# An antibody against a Campylobacterales nucleotidyltransferase

An arginine, with a tyrosine beside it, stands near the end of a helix in this putative nucleotidyltransferase from Campylobacterales. The binder is an antibody Fv with heavy (HC) and light (LC) chains, each numbered sequentially.

Target sequence: MTKHNTLVSQQDILDYLKSIKPKLLKDGVTDLGLFGSYAKGTNTYFSDIDIALKTTDRFVKRLSGIEALIYLDNLKEQIKRYFRLPVDICDTASLSKEKKDKLLKGIIYV

Starting design: VH: EVQLVESGGGLVQPGGSLRLSCATSGYINDNYDIHWVRQAPGKGLEWVASIDVRNGNTNYNQRFKGRFTISLDKSKRTAYLQMNSLRAEDTAVYYCASVGPGGKEYWGQGTLVTVSS VL: DIQMTQSPSSLSASVGDRVTITCRASQSSKYYVGLGDHWYQQKPGKAPKVLISYAPHRQSGVPSRFSGSGSGTDFTLTISSLQPEDFATYYCQHEYRNLWTFGQGTKVEIK

This is the structural model for those sequences.
Amino acid sequence: MTKHNTLVSQQDILDYLKSIKPKLLKDGVTDLGLFGSYAKGTNTYFSDIDIALKTTDRFVKRLSGIEALIYLDNLKEQIKRYFRLPVDICDTASLSKEKKDKLLKGIIYV
Amino acid sequence: EVQLVESGGGLVQPGGSLRLSCATSGYINDNYDIHWVRQAPGKGLEWVASIDVRNGNTNYNQRFKGRFTISLDKSKRTAYLQMNSLRAEDTAVYYCASVGPGGKEYWGQGTLVTVSS
Amino acid sequence: DIQMTQSPSSLSASVGDRVTITCRASQSSKYYVGLGDHWYQQKPGKAPKVLISYAPHRQSGVPSRFSGSGSGTDFTLTISSLQPEDFATYYCQHEYRNLWTFGQGTKVEIK
């Protein structure tokens, strides 16, 4: 048997994000991308999948603060269920340009 | 390739108990769930329960009111479904299935449980 | 609890026809992304076979004539050109927070 953590590649993640992008755009979520160790190619068995997105004004008009958190938690859970790996979601709408430049270095937008 | 084999089905009287086994072979790791799904004769599919192989977390269809319990013995690579207080309407083929990354699924061929006096 | 309404319950079709089967989950779509939908084929005496997992992702070995799509709590299975081996019963299945709910099934019969 091969090693147990080799089933998910960077390209697998990018392909999945591309597939869900139209639905997220319809919901008012943009700037979907992969960052962190999977984007850099330095991921290990214990690495989280780090996903960036941007909740827009259209999204916020539809969903208030707690409602937005529920939506994003549901999205995180769905991605986690698909890959069976830990997932973190970063909403970049609340980040300064300086913080985005540091945190999202190496991001691959889909 | 992963194979799942259910066993332990048979004829049981109402009010009785039965334990089903789901033996797995091939490669299954902590990134999989094991599910039980049943199908009464001539009827559709009905989800029963699942267990997360990594952490042992269980989920149940509430329609069974706690009569059924899923468990896992990792050392034997075998999942179990303990069924108590059986009723005629529990008569069905019981399938086990494993679900892994990317939604890859493996299903057994099922074991028949008949609840009749 | 989530209910699944699958339609139609049965249909008759000829080889080469385009077939569409629909499912609706009763869950509120306001907070739900709509990515936990699956489709299964089952032939008499056999275990179900997954065709589409987490729509629209077709499983390995499944012919390209099968496609799944969805919007909110509505999702479909389309068979673009029905083949003789496609006469079977099809089930949708919705996954939410590790809970599974199956539709009641659609029997596809030869006309």

All structures are computed, and each mutation's effect is inferred from the modelled interface, not measured. Every step is compared with the baseline, the best design so far. Binder residues carry HC or LC; other numbered residues are the target's.

## Around Arg81 and Tyr82

What does LC Tyr54 to Asp do in CDR-L2? It is predicted to be severely damaging, leaving no reliable pose. The tyrosine lies against Arg81 and Tyr82 and hydrogen-bonds to the Arg81 backbone. A short carboxylate probably cannot replace that broad ring, even near an arginine.

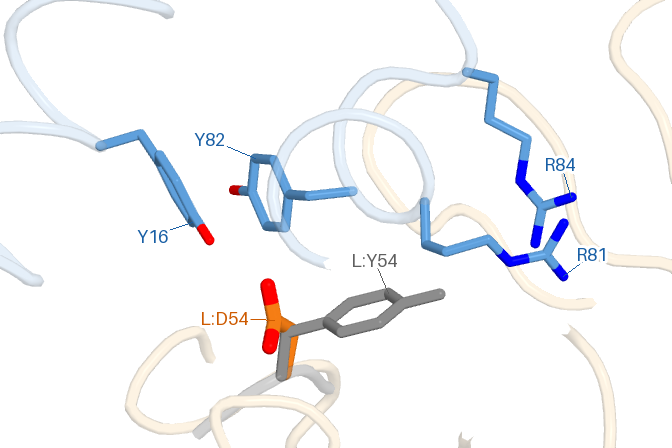
LC Tyr54 to Asp, overlaid on the baseline pose near Arg81 and Tyr82, with the old side chain gray, the new orange and target residues blue. Here and below, any dashes link polar atoms that lie close in one sampled model; the description keeps to bonds found in a majority of the models.

How does HC Asp33 to Ile fare in CDR-H1? Predicted binding diminishes sharply, and no convincing complex forms. The aspartate makes salt bridges with both Arg81 and Arg84, so isoleucine presumably leaves their charges uncompensated.

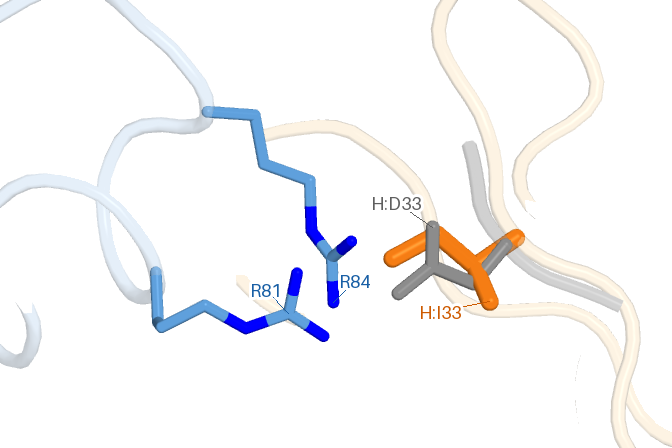
HC Asp33 to Ile, overlaid on the baseline pose beside Arg81 and Arg84.

What about LC Tyr54 to Leu together with LC Tyr96 to Leu in CDR-L3? The pair is predicted to be damaging. LC Leu54 still meets Tyr82 but loses Arg81, while LC position 96 gives up a marginal contact with Asn74. New backbone hydrogen bonds elsewhere do not compensate, and neither mutation can be blamed alone.

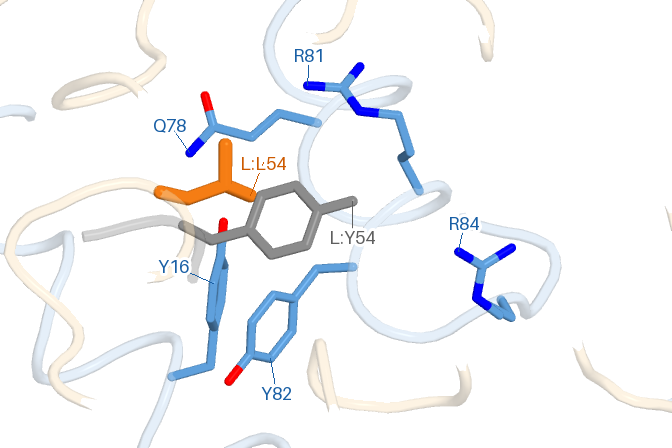
LC Tyr54 to Leu near Arg81 and Tyr82.

## The light-chain loops

What follows from LC Val33 to Trp in CDR-L1? It is predicted to diminish binding. Valine rests on Tyr71 and Leu75, its backbone hydrogen-bonded to Lys23. Tryptophan reaches further, to Ile20, Leu24 and Gln78, but LC Lys30, LC Leu35 and LC Arg97 each lose an interaction. The indole may gain its contacts by displacing neighbors.

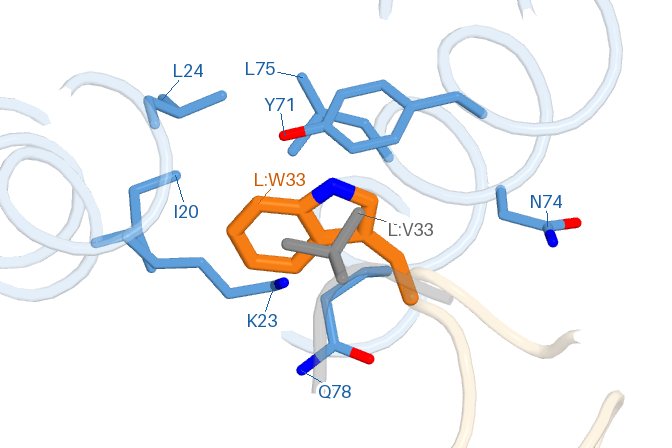
LC Val33 to Trp among Ile20, Leu24, Tyr71 and Leu75.

And LC Tyr96 to Arg alone? The mutation is predicted to be damaging. Tyrosine only grazes Asn74, and arginine finds no lasting partner, so direct contacts explain little. Neighboring LC Arg97 loses its hydrogen bond to Asn74, suggesting an indirect effect.

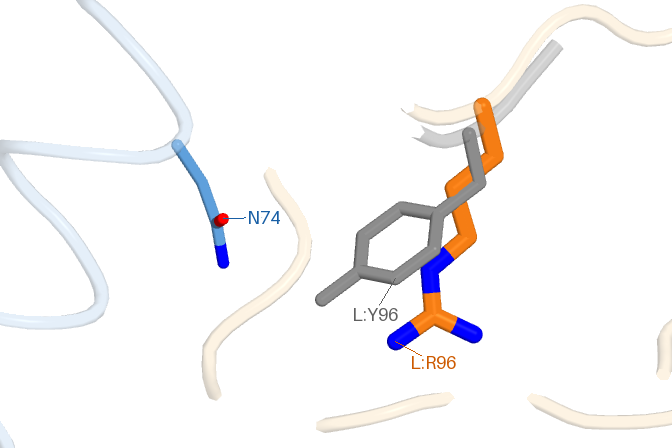
LC Tyr96 to Arg near Asn74.

How does CDR-L1 respond to LC Leu35 to Lys? Modelled binding diminishes. Lysine retains contact with Ile20 and Gln78, but the backbone hydrogen bond to Gln78 disappears, and LC Tyr54 leaves Arg81. A charge may sit poorly beside nonpolar Ile20.

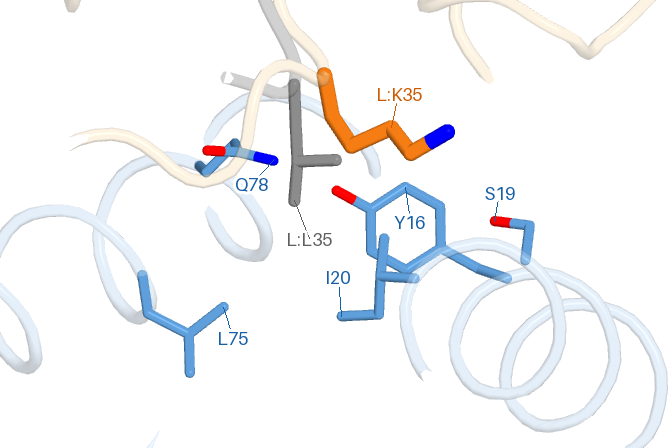
LC Leu35 to Lys near Ile20 and Gln78.

What happens with HC Asn29 to His, LC Lys30 to Thr, LC Tyr31 to Gly and LC Tyr54 to Asp? The set is predicted to be severely damaging, with no dependable pose. In the baseline, HC Asn29 touches His4, and LC Lys30 and LC Tyr31 both bond to Glu67. The mutation at LC position 54 is severe by itself, so the others cannot be judged.

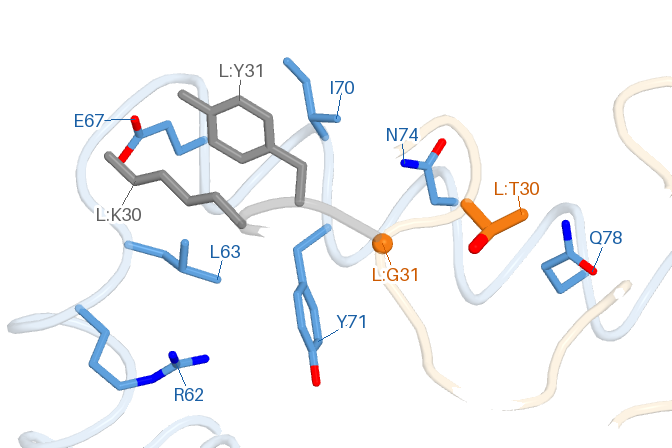
LC Tyr31 to Gly and LC Lys30 to Thr near Leu63, Glu67 and Ile70.

What comes of LC Val33 to Tyr with LC Asn98 to His in CDR-L3? They are predicted to be tolerated, making about no difference, and the baseline stands. Histidine, also polar, preserves asparagine's hydrogen bond to Arg81. The tyrosine retains only Tyr71, and a new bond from the HC Val99 backbone to Arg84 may offset the losses.

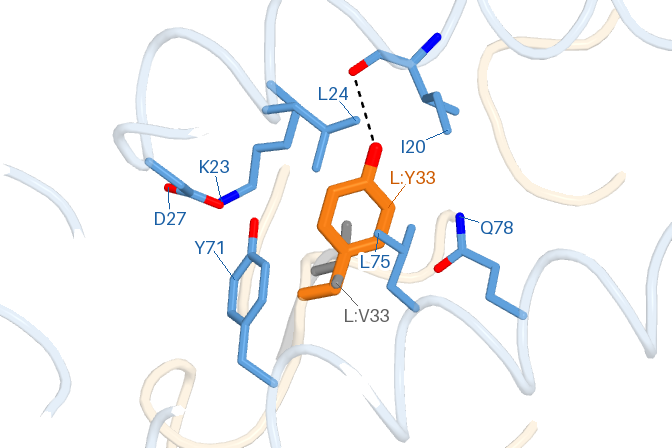
LC Val33 to Tyr near Tyr71 and Leu75.

How do LC Leu35 to Met, LC Tyr54 to Phe, LC Arg97 to Ser and LC Asn98 to Thr combine? They are predicted to diminish binding. Phenylalanine preserves the ring contacts but lacks the hydroxyl for bonding to Arg81, and threonine also drops a hydrogen bond there. Methionine leaves Ile20, while serine forfeits the Asp73 salt bridge and the bond to Asn74. Any of these could contribute.

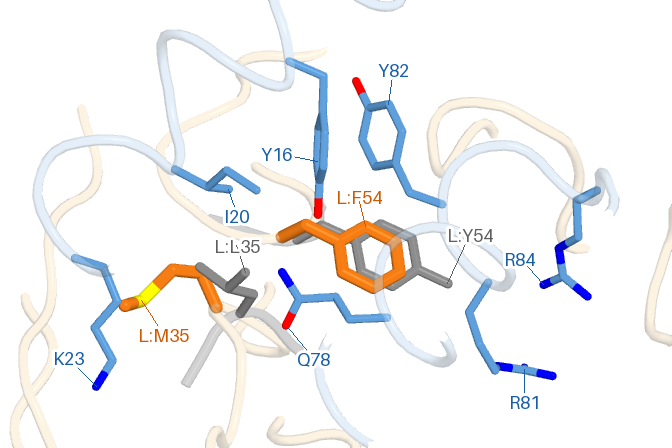
LC Leu35 to Met and LC Tyr54 to Phe near Ile20, Gln78, Arg81 and Tyr82.

## Across both chains

What is the effect of HC Gly26 to Ile in CDR-H1 with LC Glu95 to Tyr in CDR-L3? Predicted binding falls steeply, and the pose becomes uncertain. The glycine has no stable target contact, whereas the glutamate forms a salt bridge with Arg81. Losing that charge is the likelier cause, though a bulky replacement for glycine could also strain its loop.

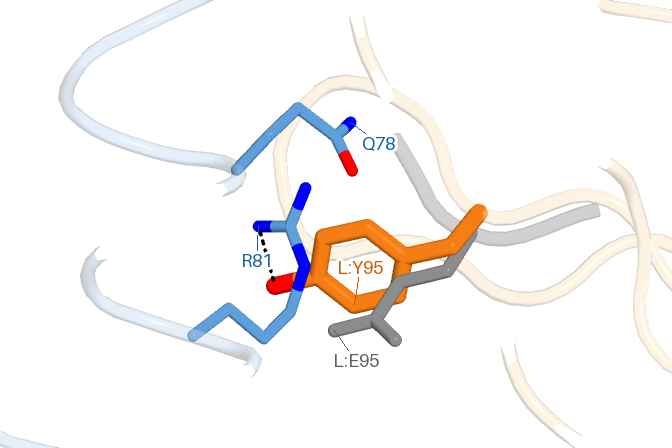
LC Glu95 to Tyr near Gln78 and Arg81.

What about HC Gly102 to Thr in CDR-H3 with LC Tyr96 to Pro? This is predicted to be highly damaging, without a credible pose. The glycine bonds to Tyr82 backbone to backbone, while the tyrosine scarcely reaches Asn74. Branched threonine or rigid proline might distort a loop, but their effects cannot be separated.

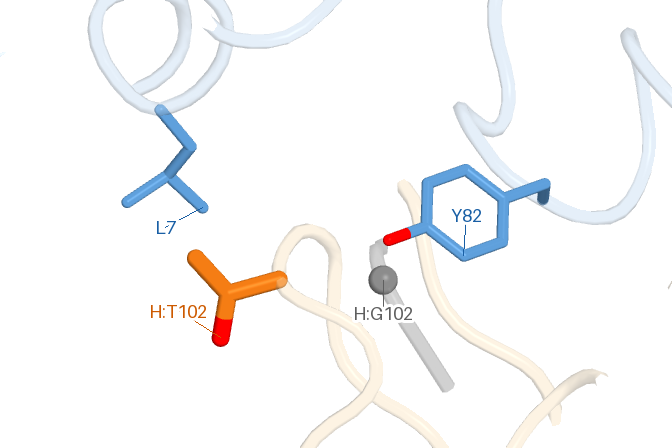
HC Gly102 to Thr, overlaid on the baseline pose near Leu7 and Tyr82.

How do HC Tyr27 to Phe in CDR-H1 and LC Val33 to Ile fare? The pair is predicted to be advantageous and becomes the baseline. Isoleucine keeps Tyr71 and Leu75 and now rests against Lys23 instead of hydrogen-bonding to it. HC position 27 makes no steady contact either way, but nearby HC Ile28 gains Leu7 and HC Asn31 gains Arg84. Either a snugger hydrophobic fit or a shifted CDR-H1 could be responsible.

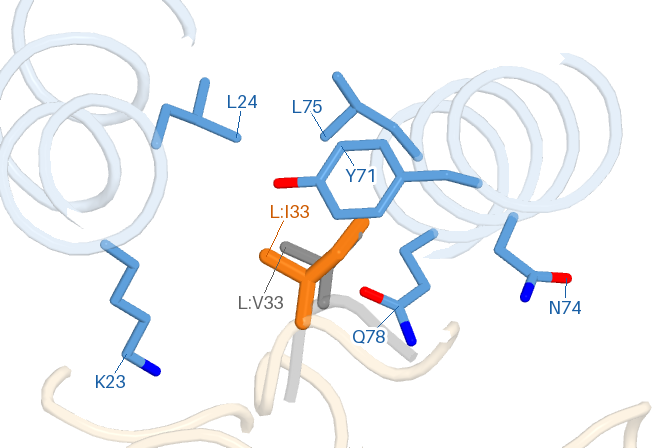
LC Val33 to Ile near Lys23, Tyr71 and Leu75.

What results from HC Asp33 to Ser, LC Tyr31 to Phe, LC Pro56 to Leu and LC Tyr96 to Glu? They are predicted to diminish binding greatly, and no pose is trustworthy. Serine cannot form the salt bridges to Arg81 and Arg84, a plausible cause given the earlier isoleucine. Phenylalanine also removes the hydroxyl that bonds to Glu67, and leucine replaces a CDR-L2 proline touching Ser19.

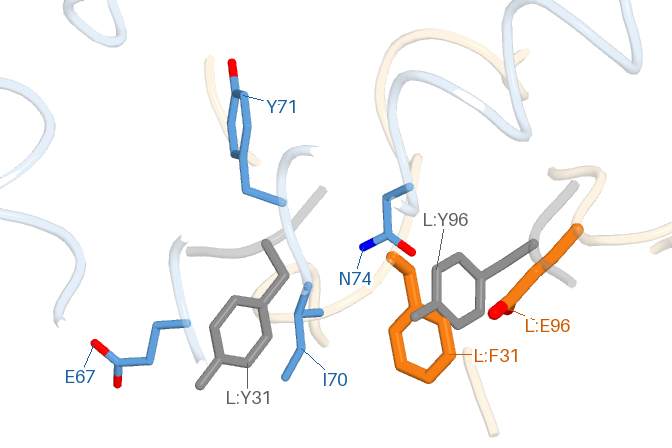
LC Tyr31 to Phe and LC Tyr96 to Glu, overlaid on the baseline pose near Glu67, Ile70 and Asn74.

## CDR-H3 and its neighbors

What does HC Gly102 to Leu do alone? It is predicted to boost binding and is carried forward. The backbone bond to Tyr82 survives, and the new side chain settles against Asp12, Tyr82 and Phe83. Leucine probably covers aromatic surface that glycine leaves bare. HC Asp30 and HC Arg54 also pick up Tyr45.

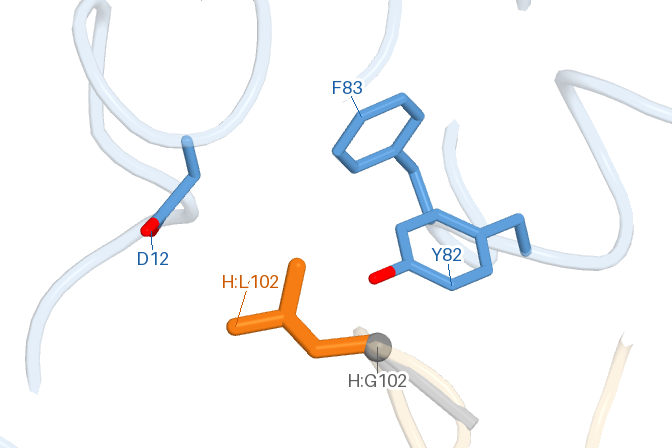
HC Gly102 to Leu beside Asp12, Tyr82 and Phe83.

What follows from HC Asp33 to Asn, HC Leu102 to Gln, LC Tyr31 to Asp and LC Tyr54 to Gly? The combination is predicted to be severely damaging, yielding no reliable complex. It neutralizes the partner of Arg81 and Arg84, puts an amide by Phe83, places an acid near Glu67 and strips a ring from Tyr82. None is isolated as the cause.

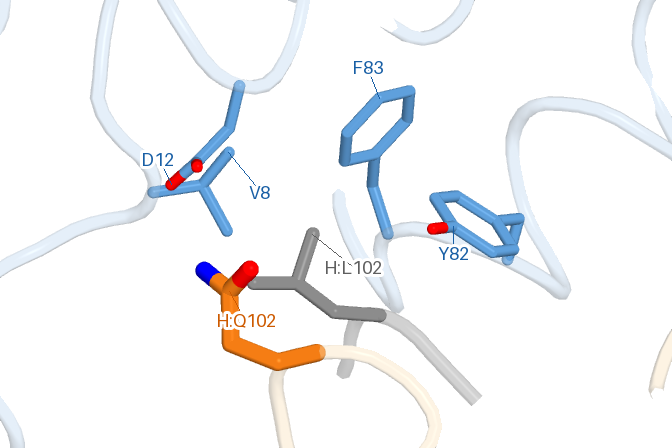
HC Leu102 to Gln, overlaid on the baseline pose near Asp12, Tyr82 and Phe83.

And HC Val99 to Gln, LC His57 to Phe, LC Tyr96 to Glu and LC Arg97 to Asn? Together they are predicted to be advantageous, giving a new baseline. In CDR-H3, glutamine hydrogen-bonds to Arg84, which valine merely touches. In CDR-L2, histidine contacts only Tyr82, whereas the more hydrophobic phenylalanine also spreads over Asp15, Tyr16 and Ser19. These gains may outweigh the lost links to Asp73, Asn74 and Tyr45, though the credit cannot be divided.

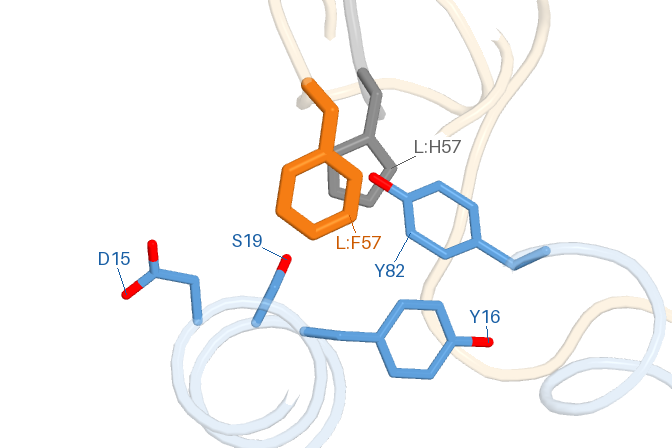
LC His57 to Phe against Asp15, Tyr16, Ser19 and Tyr82.

## The whole interface

That baseline is the best design overall, with a confidently modelled interface and predicted binding far above the start. It carries HC Phe27, HC Gln99, HC Leu102, LC Ile33, LC Phe57, LC Glu96 and LC Asn97.

Final design: VH: EVQLVESGGGLVQPGGSLRLSCATSGFINDNYDIHWVRQAPGKGLEWVASIDVRNGNTNYNQRFKGRFTISLDKSKRTAYLQMNSLRAEDTAVYYCASQGPLGKEYWGQGTLVTVSS VL: DIQMTQSPSSLSASVGDRVTITCRASQSSKYYIGLGDHWYQQKPGKAPKVLISYAPFRQSGVPSRFSGSGSGTDFTLTISSLQPEDFATYYCQHEENNLWTFGQGTKVEIK

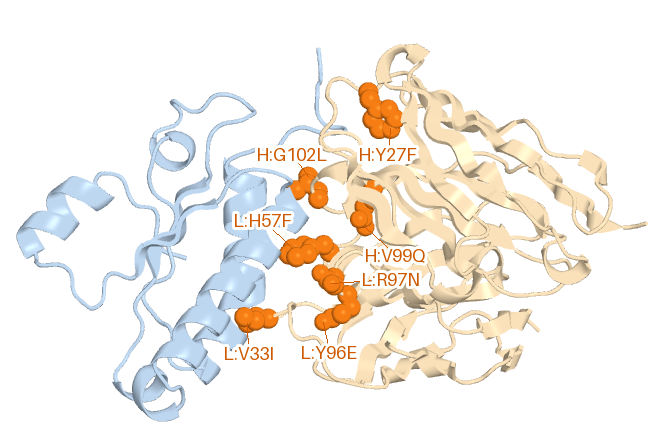
The final complex, with the target pale blue, the binder pale orange and side chains that differ from the start as orange spheres.

The predictions favor acids at HC Asp33 and LC Glu95 facing Arg81, with the former also engaging Arg84. Hydrogen bonds from HC Asn31, HC Gln99 and LC Asn98 surround these arginines. Around Tyr82, they favor aromatic or nonpolar side chains: LC Tyr54, LC Phe57 and HC Leu102. Medium aliphatic residues, LC Ile33 and LC Leu35, suit the patch of Ile20, Leu24, Tyr71 and Leu75, while the Asp73 salt bridge appears dispensable.

The predictions argue against removing either acid or replacing LC Tyr54, especially with aspartate. They also disfavor tryptophan at LC position 33, lysine at LC position 35 and arginine at LC position 96.